The target was a DUF362 domain-containing protein.

Target sequence: MCYYTGLGMTASGLASCAWPGSWTETEQQMERNSESSYYANTEPGLAGKEPTDTSKVFMVKTRNREEGVKRLLTLLGPLAYEGKTILVKPNFNTADPAPGSTHNDTLRQLLIELKAAGPSSIAVGERSGPPLTENVLKQKGVIELWEQLGITLINYDKLSPDGWVKFWREGLHWKDGFYVAKPVLDADVNIGTCTLKTHAYGGVFSMSLKLAVGITPRRGYSLMSELHSSPHMGKMIAEINLAYTPDFVLMDGVDVFVDGGPDRGTSREANVMLLSRDRIALDAVGLAILKDLGSNREIMEVPIFKQEQISRAVELGLGVRNADQIEIITDDKESKQYASRLEKILRE

Starting minibinder: MSVELTIEEGKEKEVELDIIKLKIKLKDGKLEVKIYKKDDPEEKIPGKFGRSPKPDGDEYVEEFKVDDKVFEIVKKREGDKIKVKAEKIKD

This is the structural model for those sequences.
């Protein structure tokens, strides 16, 4: 298991990082100085959208996860990852079968494709929900396989205190901001994998925006207690996404939960996989799929762009602002027909 | 300061820890954990504490706050029983 401590920006790089000199004194100063340029999205062209811009959501109908990953990456186009460090964030909230967690076949195929793009390194980083992350990783049965592929594991439960960086800005529903795993901030490229599901315990649904919960600490800051006790849970989930911008997120909708979740729920075979550089656009299409399948009241009775996670993400400038800015891109007739159906639902 | 108990199918237990009271029930394989302040027994502490650990000994760990005090609840399945430990970790 790879262990990440201290400064991704050392005394020279992240020397200004959270940790020079006295830990307590530096931490207090960071909390008072509000925000840094890192906490604003700094990737040109990946930040919020101008009112006339569109974002693409790539979508394929398939029940074969390996095929789906390949088709989506073909649609996305060449990956400019030569020499880059890549950090992948799956949904390993628990070890339950998909859609309770990211399917092993989906993640494996994604890692193979990323490795072929010539990065200097690939890591998978995670902080699981109720179960300890170490146990989830063992139960998923992925440790040996990833070692054989040359993939580094970063278990965020094992980070030392200097492996967490405070994010704060005015107007958050987080009382004193939140903390983010330093590996996320240090990677050249962040990539997410998510599932398509409702969430019975809060936030209504768990897709790309909710992945960000797993980049915050389990302990030491009481953040999960604050999140789960708040009437603004959906807004708080969206706000974590200010701290990082994945280059893309891959959504596995071969199996979905239309009710219940996050770990167990009412399953449907949707036989769809999606990919986007825009988390709002991606989750909006995911919500349209749930509406198409027939979901619970919180999904069916709420317009997609009025869902709390979505509307807050729009307010924060994290992507598209409405359905007219979403373009669904497909590679065959079956997918195109489904895309046409979803585009109608998106605008309802 | 901590409390530890084991709960069996069809049983209900109530324990106190510092300023809180925990009511723990296991029925039909489903764990229910409700937490209250001792001086406000009508108001449940918000949170999702009742997620049951899976059969292979996995531990579920949740941290929560009551009146600036920090508590932790750990749940571990041991056969057909669930061991529950609650601890105050910050005064």
């Amino acid at each position: 298991m790879c262990y990440y401590t201290g400064l991704g920006m050392t005394a020279s790089g992240l020397a200004s990082c959270a940790w020079p000199g006295s830990w307590t004194e530096t931490e207090q100063q960071m909390e008072r100085n509000s925000e840094s340029s890192y906490y604003a999205n700094t990737e040109p062209g990946l930040a919020g959208k101008e009112p006339t811009d569109t974002s693409k959501v790539f979508m394929v109908k398939t029940r074969n996860r390996e095929e789906g990953v390949k088709r989506l990456l073909t649609l996305l186009g060449p990956l400019a990852y030569e020499g880059k460090t890549i950090l992948v964030k799956p949904n390993f909230n628990t070890a339950d079968p998909a859609p309770g967690s990211t399917h092993n076949d989906t993640l494996r195929q994604l890692l193979i494709e990323l490795k072929a793009a010539g990065p200097s390194s690939i890591a998978v980083g995670e902080r699981s929900g109720p179960p300890l992350t170490e146990n989830v990783l063992k139960q998923k049965g992925v440790i040996e396989l990833w070692e054989q592929l040359g993939i580094t594991l970063i278990n965020y439960d094992k980070l030392s205190p200097d492996g967490w960086v405070k994010f704060w800005r005015e107007g958050l529903h987080w009382k004193d901001g939140f903390y983010v795993a330093k590996p996320v901030l240090d990677a050249d490229v962040n990539i997410g994998t998510c599932t398509l599901k409702t969430h019975a315990y809060g936030g209504v649904f768990s897709m790309s925006l909710k992945l960000a919960v797993g980049i915050t600490p389990r302990r030491g800051y009481s953040l999960m207690s604050e999140l789960h006790s708040s009437p603004h849970m959906g807004k708080m989930i969206a706000e974590i996404n200010l701290a990082y911008t994945p280059d893309f997120v891959l959504m596995d909708g071969v199996d979905v939960f239309v009710d219940g979740g996050p770990d167990r729920g009412t399953s449907r075979e949707a036989n769809v996989m999606l990919l986007s550089r825009d988390r709002i656009a991606l989750d909006a299409v995911g919500l349209a799929i749930l509406k198409d399948l027939g979901s619970n009241r919180e999904i069916m009775e709420v317009p997609i762009f009025k869902q709390e996670q979505i509307s807050r993400a729009v307010e924060l400038g994290l992507g598209v602002r409405n359905a007219d800015q979403i373009e669904i891109i497909t590679d065959d007739k079956e997918s195109k027909q489904y895309a046409s159906r979803l585009e109608k639902i998106l605008r309802e | 300061m901590s409390v530890e108990l084991t709960i069996e199918e069809g049983k209900e237990k109530e324990v106190e820890l510092d300023i809180i009271k925990l009511k723990i029930k296991l029925k039909d394989g489903k764990l229910e954990v409700k937490i209250y302040k001792k001086d406000d027994p009508e108001e449940k502490i918000p949170g999702k504490f009742g997620r049951s650990p899976k059969p292979d000994g996995d531990e579920y760990v949740e941290e929560f706050k009551v009146d600036d005090k920090v508590f932790e609840i750990v749940k571990k399945r041991e056969g057909d029983k669930i061991k529950v430990k609650a601890e105050k970790i910050k005064d």

All structures and binding effects described here were predicted by computation, and none was measured.

The binder was first changed by Glu63Thr/Lys65Asn, and predicted binding fell far below that of the reference, meaning the best design so far (here, the start). Binder Glu63 had lain against target Arg219 and hydrogen bonded to Gly220 and Ser222, while the Lys65 backbone, on the same strand, bonded to target Ser225. The variant could not be placed reliably. Threonine may have been too short to reach glutamate's partners, but the substitutions were not separated.

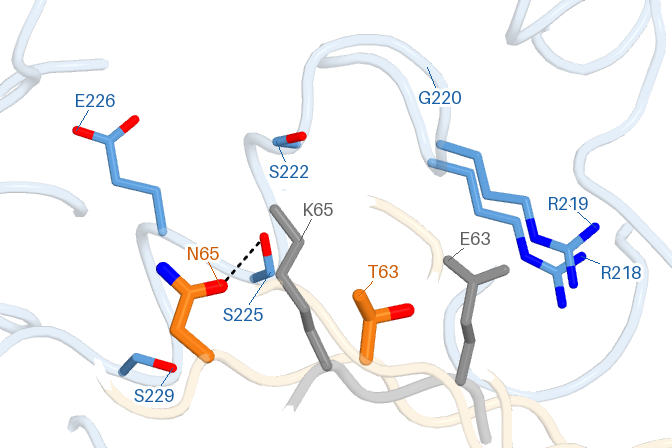
Glu63Thr/Lys65Asn near target Arg219, Ser222 and Ser225, with old side chains gray, new ones orange and target residues blue. The close-ups each come from a single predicted structure, whose polar contacts are dashed; some don't hold up in repeat predictions, and the text doesn't count them.

Once Pro46Ala/Glu62Asp/Phe64Leu was in the sequence, predicted affinity was much lower. Among these binder strand residues, Pro46 had rested on target Ser229, while Glu62 and Phe64 only grazed target Pro130 and Ser225, respectively. No dependable complex emerged, and such light contacts did not explain so large a loss.

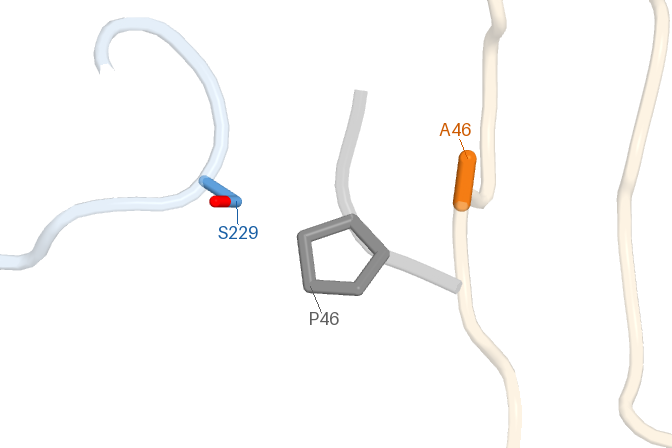
Pro46Ala beside target Ser229, with the variant laid onto the earlier pose.

The Arg51Phe substitution was about neutral for predicted affinity. In this binder loop, arginine had leaned on target Pro130 and Tyr201, and phenylalanine kept both and added Pro262. An aromatic side chain seemed acceptable among these rings, but the start remained the reference.

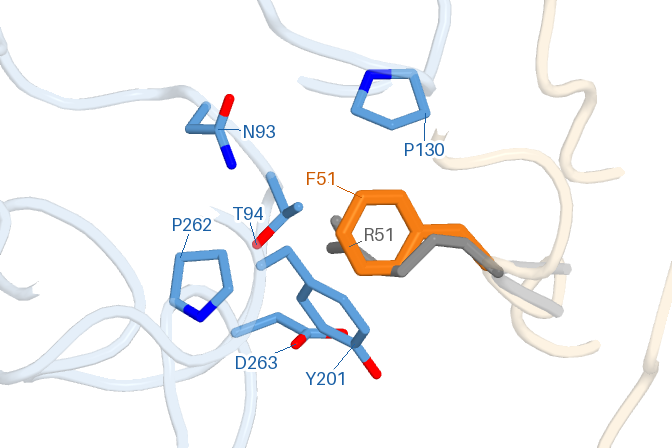
Arg51Phe with target Pro130, Tyr201 and Pro262.

Changing the binder by Lys30Leu enhanced predicted binding. The lysine, on a strand, had no steady partner, whereas leucine settled against target Arg264. Removing a positive charge plausibly eased the approach to that arginine. The binder shifted, gaining a backbone hydrogen bond from its Ser52 to target Arg264 and contacts from its Val61 and Glu62 to target Arg219 and Pro130, while loosening its hold on target Leu132. This variant became the reference.

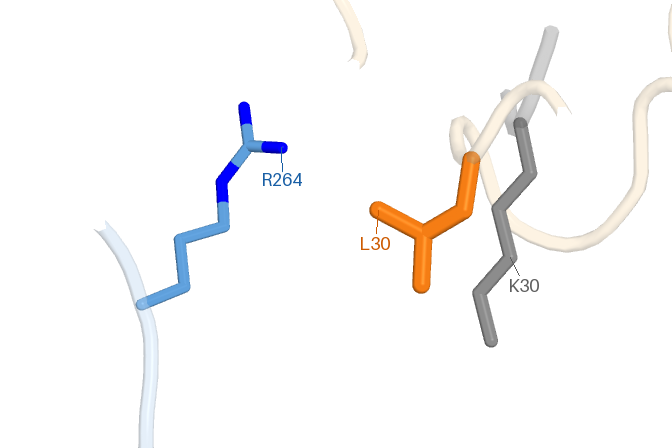
Lys30Leu beside target Arg264.

With Glu59Gly/Glu62Met in place, computed affinity was far lower. Binder Glu59 had brushed target Pro130, Pro131 and Leu132, and binder Glu62 had rested on Pro130. The variant had no trustworthy pose. Glycine might have made this interface strand too flexible, although methionine could also have been responsible.

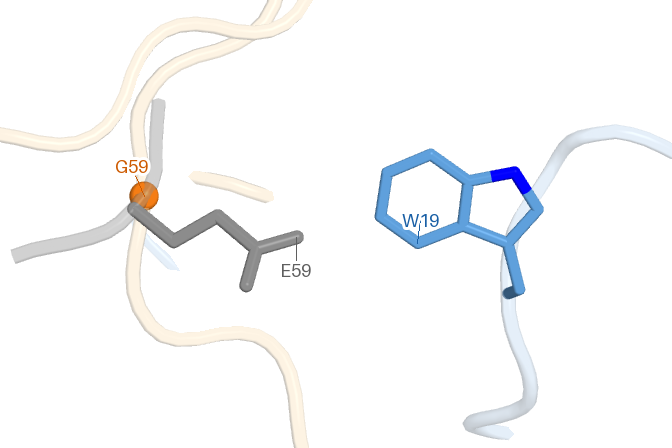
Glu59Gly and target Trp19, with the variant laid onto the earlier pose.

The Gly29Asp/Val61Phe substitutions raised predicted affinity. Binder loop residue 29, previously without a steady contact, formed a salt bridge and a backbone hydrogen bond with target Arg264. Binder Phe61 kept valine's backbone pairing with target Pro130 and its contact with Arg219, perhaps offering that arginine a broader surface. Binder Glu63 also gained target Met224 and Ser225, while binder Ser52 lost its bond. Either substitution could have supplied the benefit, and both were carried forward.

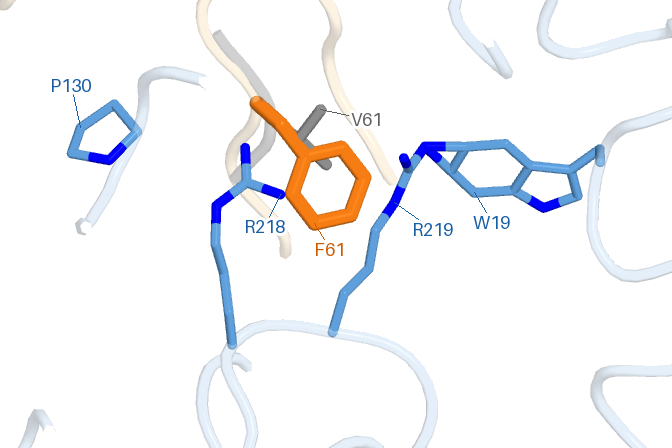
Val61Phe with target Pro130, Arg218 and Arg219.

The binder was next changed by Pro46Lys/Tyr60Ala, and modelled binding was severely impaired. Binder position 46 skimmed target His228 before and after. Binder Tyr60, however, had covered target Pro130 and Pro131, which alanine hardly reached. The pose moved, costing binder Asp29 its backbone bond and binder Arg51 its contacts with target Tyr201 and Pro262. Aromatic rings stack well on prolines, so losing the tyrosine was the likelier cause.

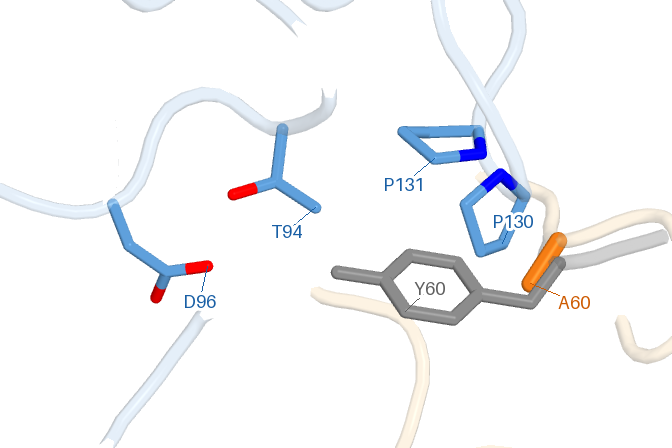
Tyr60Ala with target Pro130 and Pro131.

Once Lys54Tyr was introduced, expected affinity dropped sharply. This binder loop lysine had formed salt bridges with target Asp96 and Asp263, whereas tyrosine found no lasting partner. The binder shifted and also lost backbone bonds to target Arg264 and Ser229. Giving up the charge pairing with nothing in return probably explained the loss.

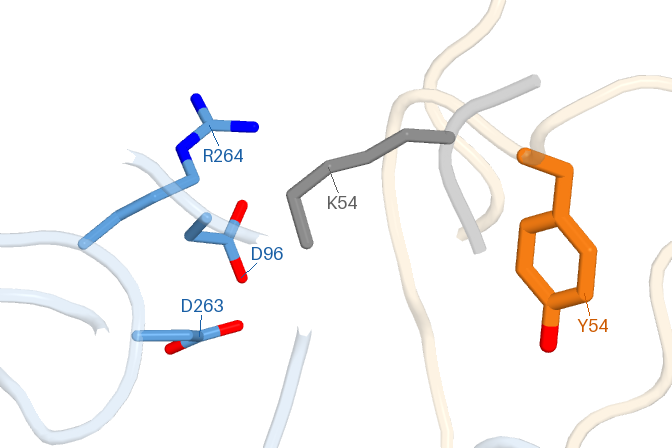
Lys54Tyr with target Asp96, Asp263 and Arg264.

The Lys90Arg substitution left predicted affinity essentially unchanged. On the binder's last strand, lysine had no steady contact and arginine only just reached target Ser222, consistent with a conservative swap at the rim. Binder Lys54 lost its bridge to target Asp263 without evident cost. The reference stayed as it was.

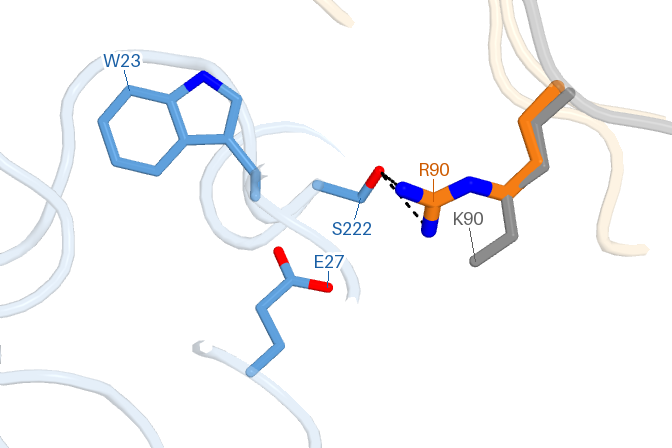
Lys90Arg with target Trp23, Glu27 and Ser222.

Changing the binder by Pro46Lys/Arg51Phe/Pro55Val improved predicted binding. Binder Phe51 retained arginine's contacts with target Pro130, Tyr201, Pro262 and Asp263 and added Thr94. In the same loop, Val55 sat against target Gln139, which proline had scarcely met. Binder Lys46 had no steady partner, but binder Phe49 and the Glu63 backbone now engaged target His228.

Closer loop packing was a plausible cause, though no single substitution could be credited, and Arg51Phe alone had been neutral earlier. All three entered the reference. The tolerance of Lys46 here also pointed to Tyr60Ala as the trouble in their earlier pairing.

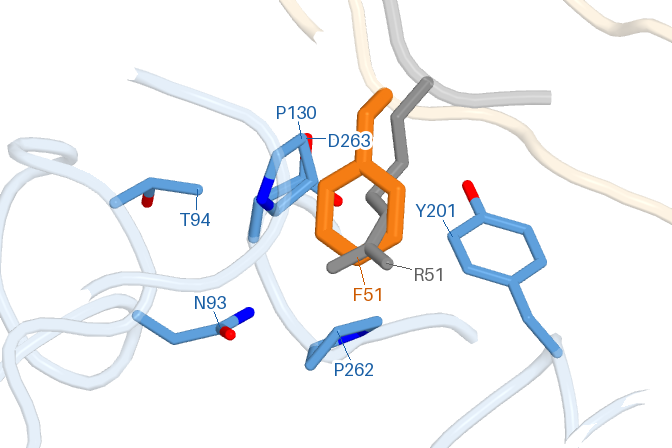
Arg51Phe with target Thr94, Pro130, Tyr201, Pro262 and Asp263.

With Lys65Gly in the sequence, computed affinity was about the same. The binder lysine had lain against target Ser225, while glycine only grazed Ser225 and Ser229. Binder Phe64 gained a contact with target His228, possibly compensating. The lysine side chain appeared dispensable, but the substitution was not kept.

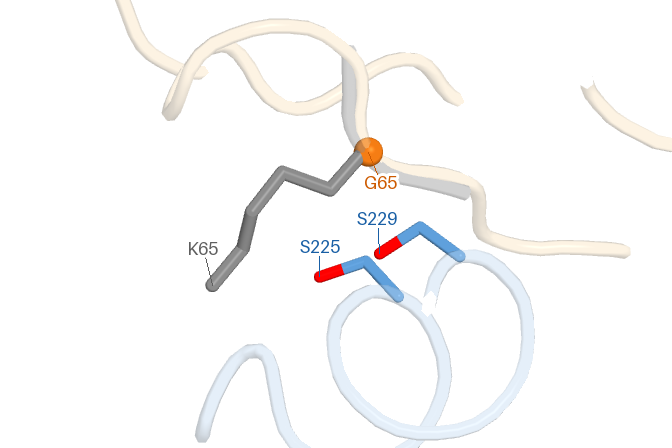
Lys65Gly near target Ser225 and Ser229, with the old binder laid onto the new pose.

The Phe51Glu/Val55Pro/Phe61Val substitutions greatly reduced predicted affinity. Binder Glu51 hydrogen bonded to target Asn93 but brought a negative charge close to Asp263. Binder Pro55 lost target Gln139, while binder Val61 kept the same partners as phenylalanine. Farther along, binder Glu63 lost contacts with target Met224, His228 and the Ser225 backbone. Charge repulsion was a reasonable suspect, though inseparable from the two reversions.

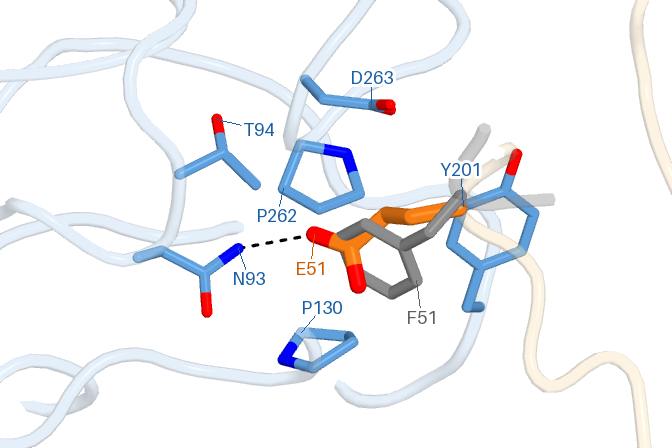
Phe51Glu with target Asn93, Pro130, Pro262 and Asp263.

The binder was then changed by Asp29Gln/Phe61Ser, and modelled binding weakened. Binder Gln29 lost the backbone bond to target Arg264. Binder Ser61 preserved the backbone pairing with target Pro130 but exchanged packing against Arg219 for a hydrogen bond to Arg218. That new bond apparently did not repay the losses at the other two arginines.

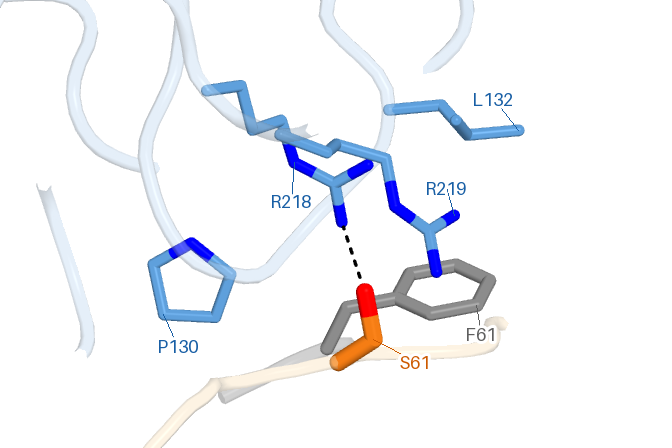
Phe61Ser with target Pro130, Arg218 and Arg219.

Once Phe49His/Tyr60Leu was in place, predicted affinity was much lower. Binder His49 lost the contact that its strand had made with target His228 through phenylalanine, and binder Asp29 and Glu63 lost backbone bonds to target Arg264 and His228. Binder Leu60 still lay against target Pro130 and Pro131. Either the more polar ring at 49 or the missing flat face at 60 could have mattered.

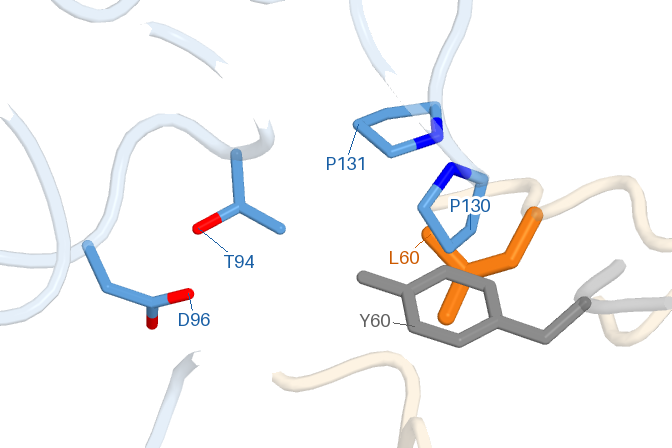
Tyr60Leu with target Thr94, Pro130 and Pro131.

The Phe51Ser/Lys54Thr/Phe64Trp substitutions were roughly neutral for expected affinity. The binder's smaller Ser51 and Thr54 gave up extensive loop packing and both salt bridges. Meanwhile, binder Trp64 lay against target His228 and Ser229, where phenylalanine had only brushed Ser225. Binder Glu32 and Tyr60 gained target Tyr201 and Thr94, respectively, while binder Phe49 and Glu63 lost contacts. The gains may have offset the losses, and the reference was retained.

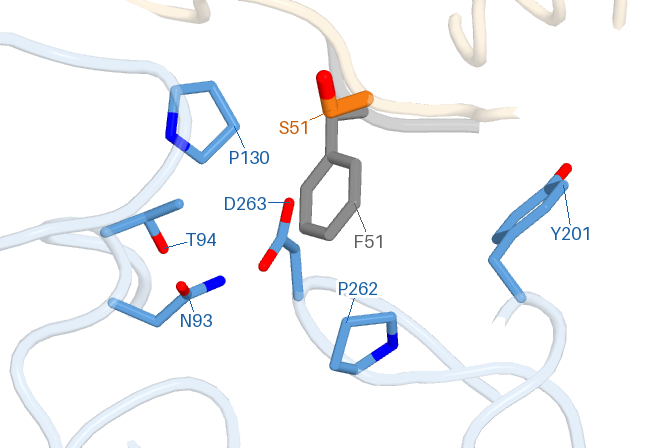
Phe51Ser with target Pro130, Tyr201 and Asp263.

The best design overall carried Gly29Asp/Lys30Leu/Pro46Lys/Arg51Phe/Pro55Val/Val61Phe. It was predicted to bind far better than the start, with a confidently modelled interface.

Final minibinder: MSVELTIEEGKEKEVELDIIKLKIKLKDDLLEVKIYKKDDPEEKIKGKFGFSPKVDGDEYFEEFKVDDKVFEIVKKREGDKIKVKAEKIKD

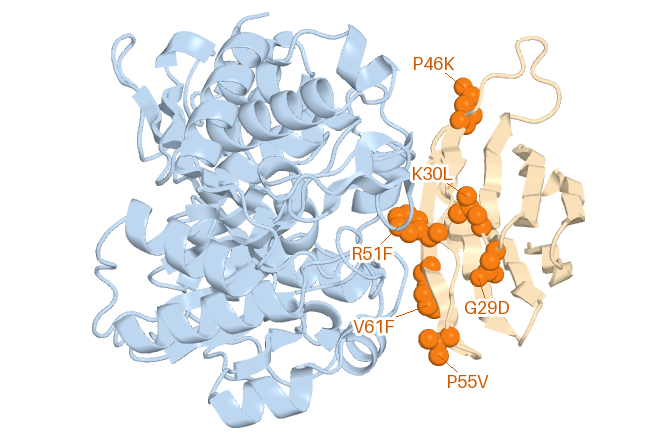
The final complex, with the target pale blue, the binder pale orange and side chains that differ from the start as orange spheres.

The predictions favored a binder strand paired with the backbone of target Pro130 through position 61. Along it, they favored Tyr60 over target Pro130 and Pro131, Phe61 against target Arg219, and a long polar Glu63 reaching the target helix around Ser225. Binder Glu72 supplied a salt bridge to target Arg219 but was never varied. Around this strand, the preferred binder had Asp29 and a nonpolar Leu30 at target Arg264, Phe49 on target His228 and Val55 on target Gln139. Its Phe51 sat among target Pro130, Tyr201 and Pro262, where arginine also served, and its positive Lys54 bridged target Asp96 and Asp263.

The predictions disfavored losing Lys54 without compensating contacts. They also went against variants with an acid at binder position 51, glycine at 59, a nonaromatic residue at 60, serine at 61 or a shorter side chain at 63, although each of those came with other substitutions. Binder positions 65 and 90 tolerated the single substitutions tried.